A tyrosine on a helix of the target, YjcF, a GNAT family acetyltransferase from Methanosarcinaceae, was the landmark of this site: side chains from two helices of a 93-residue minibinder gathered around its ring. All structures here were predicted, and every change in binding was a computational model's assessment of them, not a measurement.

Target sequence: MEGFDEAFSVRKAVFIDEQAIPEEIEIDEMDGYATHLVLFSENEPIATGRFYEKDAKSYIGRICVLNTHRGTGLGRILMELLLQKASESGYNDIYLSSQMYARGFYQSFGFEEFGETFDDGGIEHVWMLKKSKN

Starting binder: MSEEERRRLEELIRRYRAYLRYLMRRVLIEGDIHYGPPSEEEKASLLREMKRRGTLRYVARRAAEREPELAEEASRRLEEVWEELVREEVKRR

Computed backbone of the complex, before any changes:
């Protein structure tokens, strides 16, 4: 699984160390299937996200940026690259689950929420879908 | 309440205080990742929205499921914990 070690180093720093997510919840079975995108600065991994395919749908998730590199537009760059990568795989509809508090970020990329909100461990979430252009 | 019940309550509160802090950090860091470092007012606004959308209620329900006999007191104590955690996360000017 290429790139996972670098992706995980960023995810560990952000999700496990900073956010205190238990490691056994952070890593899941999709990590073995996913394509992991990693951004580097001066040969150090500083941002990552993943996409994977399941049941003929594309999913984006695990987006994070090291605290030392936030506020520089890397989240937007990472999303644009993830969307391009998902498009190259031949699937045009892209799904993600968003915290309700982060919807605006994804809406700026053309994602629209659908369905009912749901709790994920105490934080309200909603599914969002970006349909392809013609 | 008995001494044993007090010990059980304090352990329950300690556990769910840690869980509330974890949830607050997940929300605040997600915003930081997408939008950059939030101002103290933005942090306060996000934490208020978290409470409005039921995060504290969810955690109180989990505590009540774990210790039904302590549910009412745990819920009251977790309200106090929420306010303490907000003060820890949001610096005053």
């Amino acid at each position: 699984m290429e790139g996972f070690d670098e992706a995980f180093s960023v995810r560990k720093a952000v999700f496990i160390d900073e956010q205190a997510i238990p490691e056994e919840i952070e890593i899941d079975e999709m990590d073995g299937y996913a394509t992991h995108l990693v951004l580097f600065s001066e040969n150090e991994p500083i941002a990552t996200g993943r996409f994977y395919e399941k049941d003929a749908k594309s999913y984006i998730g695990r987006i994070c940026v090291l605290n030392t590199h936030r506020g520089t537009g890397l989240g937007r760059i990472l999303m644009e690259l993830l969307l391009q990568k998902a498009s190259e795989s031949g699937y045009n509809d892209i799904y993600l689950s968003s915290q309700m508090y982060a919807r605006g970020f994804y809406q700026s990329f053309g994602f629209e929420e659908f369905g009912e909100t749901f709790d994920d461990g105490g934080i309200e979430h909603v599914w969002m879908l970006k349909k392809s252009k013609n | 309440m008995s001494e044993e019940e007090r010990r059980r309550l304090e352990e329950l509160i300690r556990r769910y205080r840690a869980y509330l802090r974890y949830l607050m950090r997940r929300v605040l860091i997600e915003g930081d990742i997408h939008y950059g470092p939030p101002s103290e007012e933005e942090k306060a606004s996000l934490l208020r929205e978290m409470k409005r959308r039921g995060t504290l209620r969810y955690v109180a329900r989990r505590a009540a499921e774990r210790e039904p006999e302590l549910a009412e007191e745990a819920s009251r104590r977790l309200e106090e914990v929420w306010e303490e955690l907000v003060r820890e996360e949001v610096k005053r000017r």

That tyrosine was the target's Y101. The binder's first helix ran past it, reaching from the target's G121 to I123 loop across to R70 and F105. Its second helix lay against the tyrosine, and its third met the same loop. Each variant carried two swaps made in the template, meaning the best binder so far, which at first was the starting design.

The first variant changed L to N at position 23 and V to W at position 27. Both old residues lay on the first helix against the target's I123, and the valine also touched Y101. The result was a large predicted loss, with no reliable placement of the binder. A polar amide and a bulky indole may both have been poor fits for this hydrophobic patch.

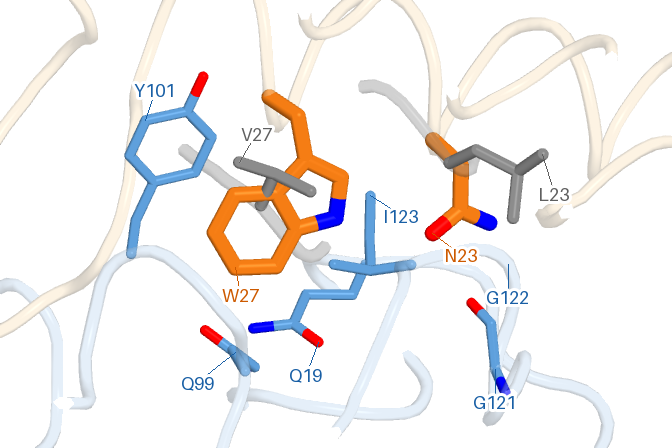
V to W at position 27 and L to N at position 23, with old side chains gray, new ones orange and target residues, including Y101 and I123, blue. These views use one predicted model apiece and draw its polar contacts as dashes; the text follows the consensus of the predictions, so the two can differ.

Next came Y to E at position 35 and E to P at position 49. The binder's Y35 had rested on the target's F105 and hydrogen bonded to its backbone, while binder E49 touched target Y101. This variant was predicted to bind far more weakly, and its pose was uncertain. Losing an aromatic contact could explain that, as could putting proline, which lacks a backbone NH, into the second helix.

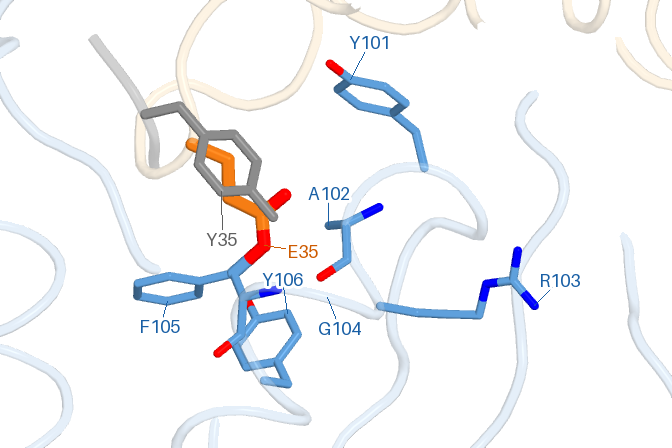
Y to E at position 35, beside target A102, G104 and F105.

The binder's I33 sat among the target's C64, V65 and R70. Swapping I to K at position 33, along with E to W at position 49 beside target Y101, brought a large predicted loss. No dependable complex emerged. Lysine probably placed a charge where a branched hydrocarbon fitted, though the tryptophan's bulk may also have interfered.

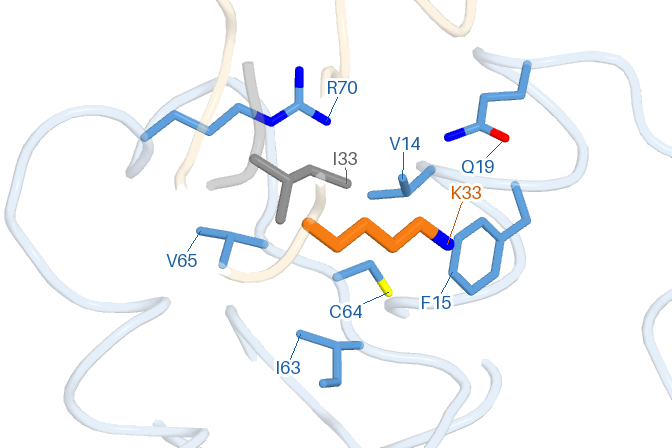
I to K at position 33, overlaid on the template's pose near target C64, V65 and R70.

Another variant combined R to L at position 25 with I to D at position 29. The arginine had only grazed the target's E18 and Q19, whereas the isoleucine leaned against them. Predicted binding fell steeply, and the new contacts could not be trusted. One plausible cause was repulsion between the aspartate and the target's E18.

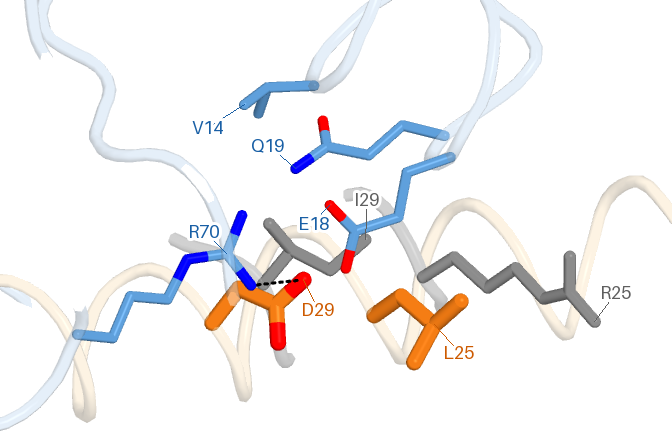
I to D at position 29 and R to L at position 25, near target E18 and Q19.

V to L at position 27 was then paired with E to N at position 30. The valine had met target Y101 and I123, and the glutamate target Q99. A large predicted loss followed, without a credible pose. Both swaps were chemically modest, so this stretch of helix may have had little tolerance for changes in shape or charge.

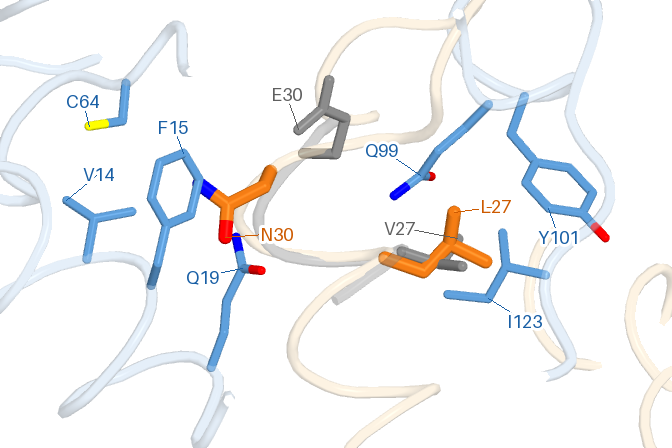
E to N at position 30 and V to L at position 27, superimposed on the template's pose by target Q99, Y101 and I123.

The swaps L to A at position 23 and Y to N at position 58 faced the same target loop, where the leucine touched I123 and the third helix's tyrosine covered D119, G121 and G122. The variant was predicted to bind much more weakly and could not be placed with confidence. The smaller side chains presumably offered that loop too little surface.

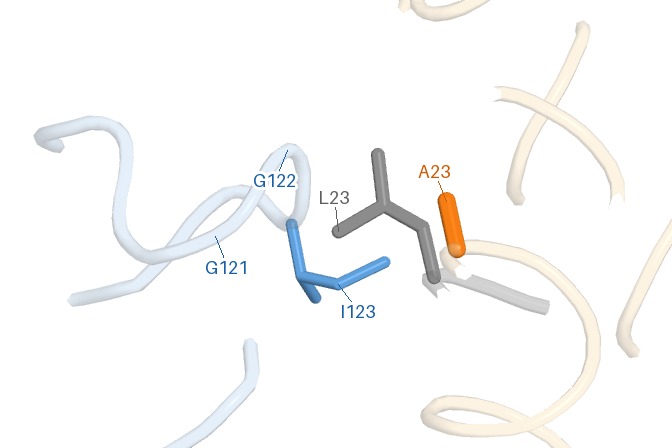
L to A at position 23, facing target G121, G122 and I123.

V to G at position 27 and E to A at position 49 altered two neighbours of the target's Y101, the valine also bordering I123. Again the predicted loss was large and the binding geometry unresolved. Glycine removes a side chain and tends to loosen a helix, and either effect might have added to the contact given up with alanine.

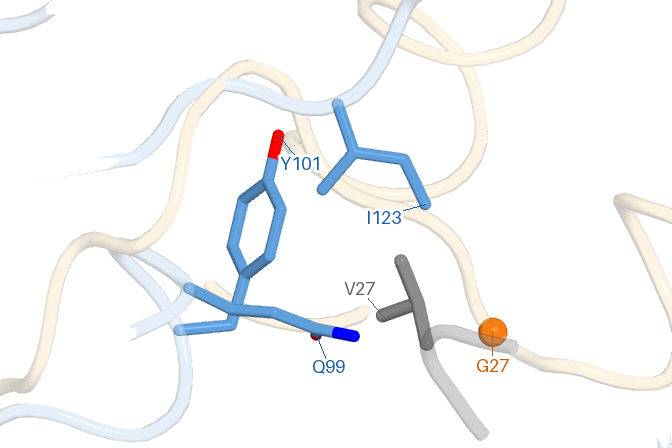
V to G at position 27, laid over the template's pose with target Q99, Y101 and I123.

The next pair was D to E at position 32 and Y to F at position 35. The aspartate had formed a salt bridge with target R70, and the tyrosine had touched target F105 and bonded to its backbone. Together the swaps produced a large predicted gain, and both entered the template. Binder E32 kept the salt bridge despite approaching the like-charged target E18. Binder F35 gave up the hydrogen bond but settled against target A102, G104 and F105, while binder E30 gained a hydrogen bond to target Q99. Dropping the hydroxyl may have let the ring seat better, or the longer acid may have reached its partner more easily; the pair could not separate these effects.

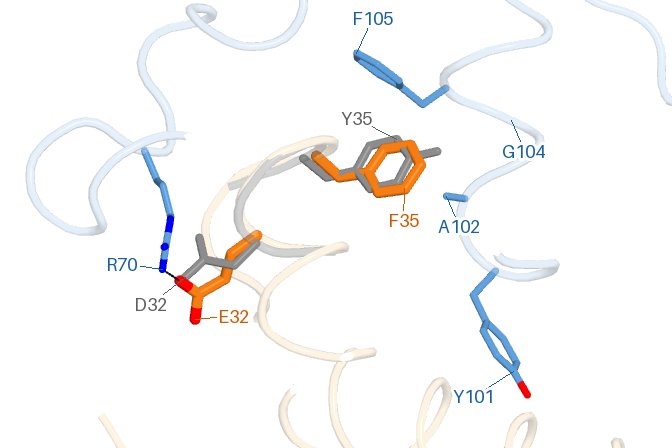
Y to F at position 35 and D to E at position 32, with target R70, A102, G104 and F105.

On this template, L to Y at position 23 replaced the leucine beside target I123, and F to M at position 35 replaced the ring against target A102, G104 and F105. Binding was predicted to be far weaker, with no trustworthy pose. Tyrosine may have crowded the loop, and flexible methionine may have been a poor substitute for a flat ring.

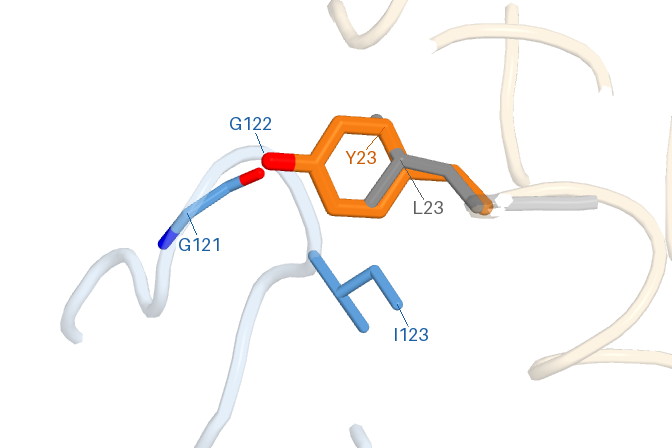
L to Y at position 23, overlaid on the template's pose beside target G121, G122 and I123.

Y to W at position 22 came with L to N at position 23. The tyrosine had spanned target Q19, A20 and I21, and the leucine adjoined target I123. This was a large predicted loss. The tryptophan touched target A20 and bonded to the backbone of Q19, while the asparagine met target G122 and I123. Binder R26 gained a hydrogen bond to the target's G121 backbone, but binder Y19, E30 and T55 lost theirs, suggesting that the disturbance had spread across the interface.

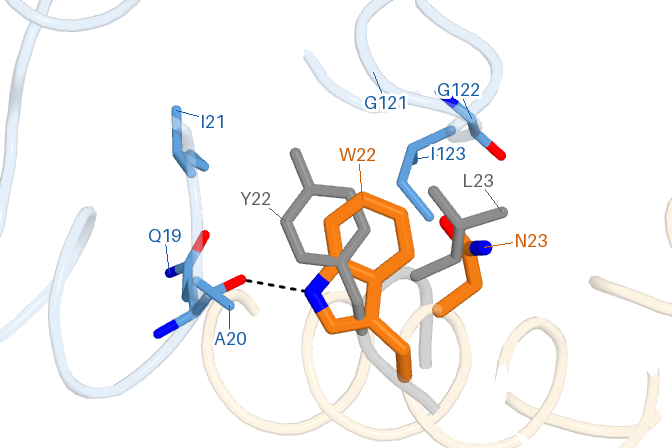
Y to W at position 22 and L to N at position 23, near target Q19, A20, I21 and I123.

A further variant made E to R at position 30, where the glutamate hydrogen bonded to target Q99, and Y to H at position 58, where the ring covered target D119, G121 and G122. It was predicted to bind far more weakly. The arginine bonded to the target's I63 backbone and touched Q99 and Y101, but the histidine missed target D119, and binder F35 left target G104. The new bond apparently could not offset the reversed charge, the smaller ring, or both.

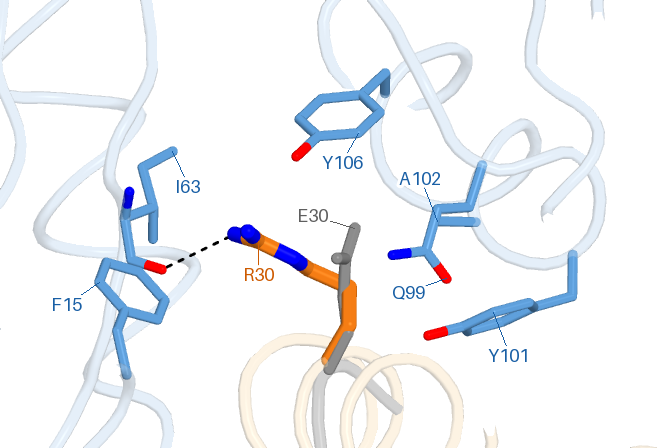
E to R at position 30, among target I63, Q99 and Y101.

I to V at position 29 shortened the side chain beside target E18 and Q19. With it came R to H at position 53, whose arginine lay along target M100 and Y101, near R103, and formed a salt bridge with E124. The outcome was a predicted loss. Valine kept the same partners, while histidine touched target Y101 and hydrogen bonded to E124 but no longer reached M100. Giving up the salt bridge and some packing was a likely cost.

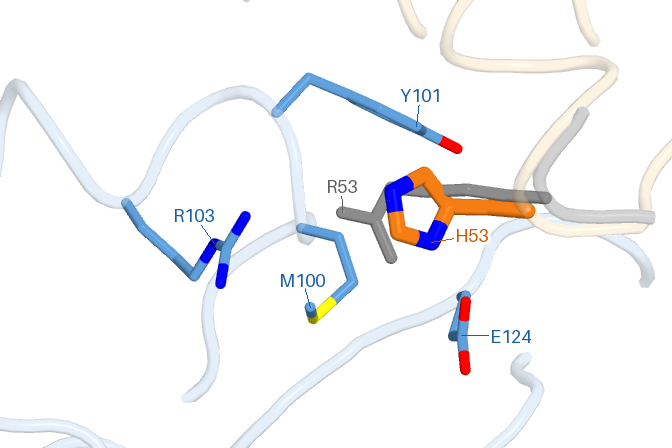
R to H at position 53, with target M100, Y101, R103 and E124.

E to K at position 30 and F to L at position 35 replaced the hydrogen bond partner of target Q99 and the ring beside target F105. Predicted binding weakened. Lysine still touched target Q99 but without the bond, leucine found no lasting contact, and binder R26 drew away from target Q19. The leucine probably offered too little surface, and the positive charge may have contributed.

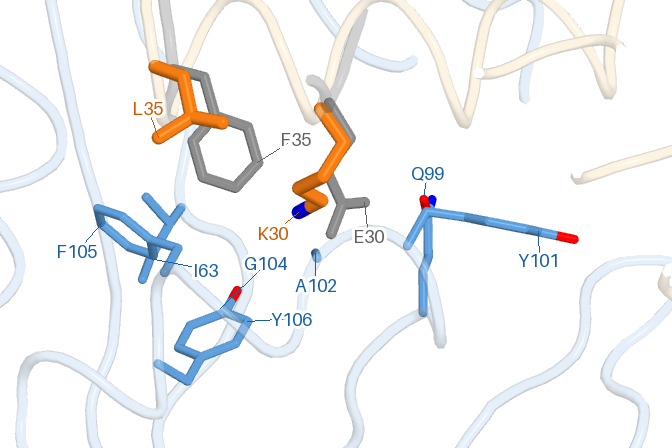
E to K at position 30 and F to L at position 35, near target Q99, A102 and F105.

The binder's Y19 hydrogen bonded to the target's G121 backbone, and binder E32 paired with target R70. With Y to E at position 19 and E to G at position 32, the predicted loss was large. The new glutamate held no steady contact, and the glycine only brushed target R70. Packing against target I21, M100 and D119 also lapsed, so the two polar links may have helped align the whole binder.

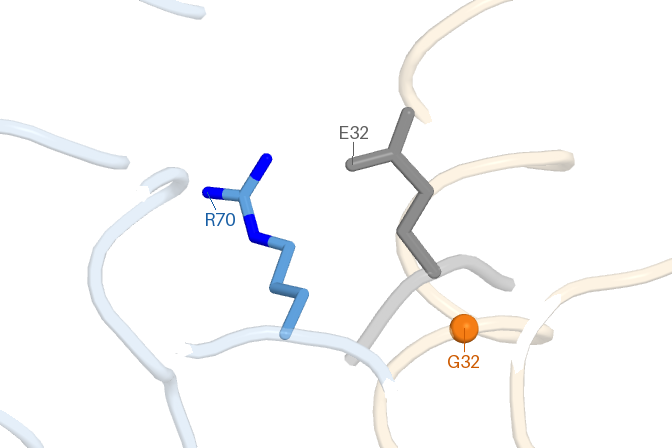
E to G at position 32, opposite target R70.

Y to F at position 22 was combined with H to L at position 34. The tyrosine had covered target Q19, A20 and I21, while the histidine touched target F105 and hydrogen bonded to Y106. This variant was predicted to bind more tightly and became the template. The phenylalanine kept target Q19 and A20, and the leucine nestled against target F105 and Y106. Binder I33 now reached target I63, although binder E30 lost its hydrogen bond to target Q99. Better hydrophobic packing plausibly outweighed the lost bonds, but neither swap was tested alone.

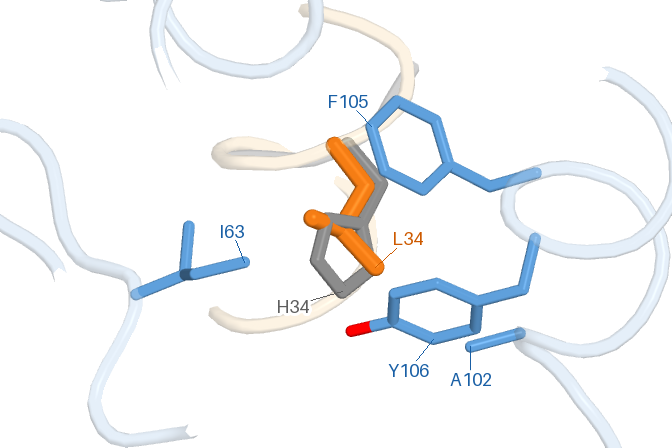
H to L at position 34, beside target I63, F105 and Y106.

R to K at position 26 and L to P at position 46 changed residues resting on target I123 and Y101, respectively. A predicted loss resulted. Lysine preserved its contact, but proline scarcely reached the target's tyrosine. That pointed to lost packing or a distorted second helix, even though binder R53 gained contact with target E124.

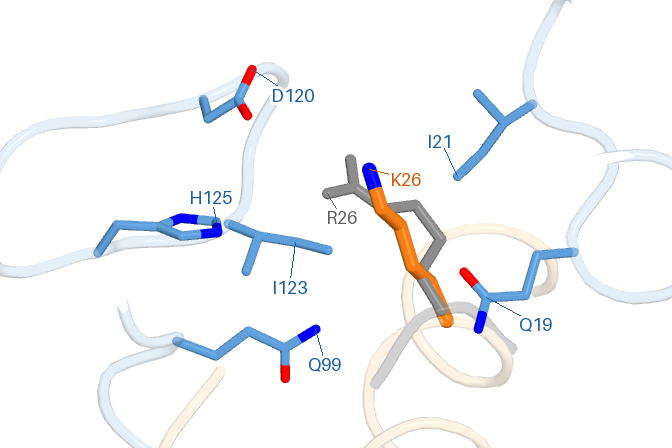
R to K at position 26, near target Q19, D120 and I123.

L to Q at position 23, next to target I123, was joined by F to L at position 35, next to target A102 and F105. The variant was predicted to bind more weakly. Glutamine still met target I123, while leucine kept only target F105. Binder R26 gained a hydrogen bond to the target's D120 backbone, and binder T55 pressed against target G122. These additions seemingly did not repay the missing ring or the polar group on a hydrophobic surface.

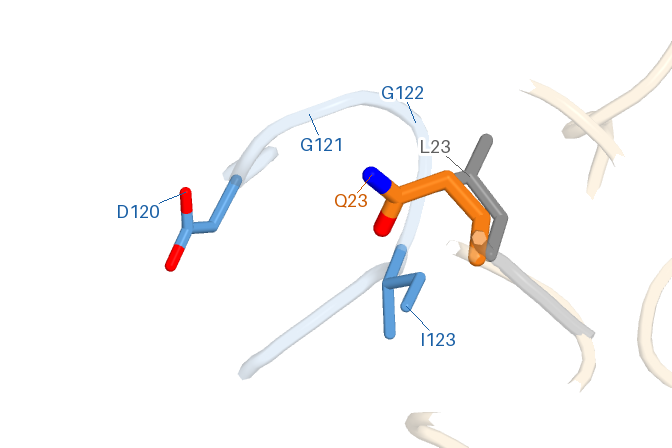
L to Q at position 23, facing target D120, G121, G122 and I123.

The best design overall therefore carried Y to F at position 22, D to E at position 32, H to L at position 34 and Y to F at position 35. Its interface was modelled with confidence, and it was predicted to bind far more tightly than the start.

Final binder: MSEEERRRLEELIRRYRAYLRFLMRRVLIEGEILFGPPSEEEKASLLREMKRRGTLRYVARRAAEREPELAEEASRRLEEVWEELVREEVKRR

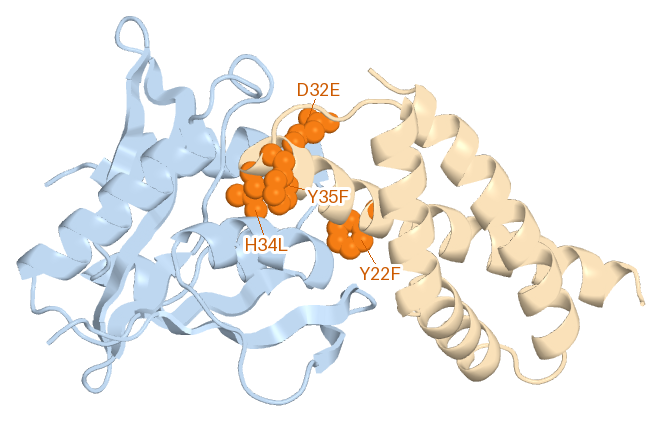
The whole final complex, with the target pale blue, the binder pale orange and side chains that differ from the start as orange spheres.

The predictions favored a largely hydrophobic face on the binder's first helix: leucine at 23 and valine at 27 against target I123, isoleucine at 29 beside target E18 and Q19, and isoleucine at 33 on the target's I63 to V65 stretch. They preferred phenylalanine at 22 by target A20, with leucine at 34 and phenylalanine at 35 around target F105. Binder L46, E49 and M50 surrounded target Y101, and binder Y19, T55 and Y58 held the target's glycine-rich loop. Charged side chains suited particular partners, with glutamate at 30 by target Q99, glutamate at 32 by target R70, and arginine at 53 by target E124.

Because swaps came in pairs, each single preference remained an inference. Within that limit, the predictions argued against proline or glycine in the contacting helices, polar or resized side chains at 23, resizing at 27, charges at 29 and 33, a positive charge at 30, and giving up the aromatic ring at 35.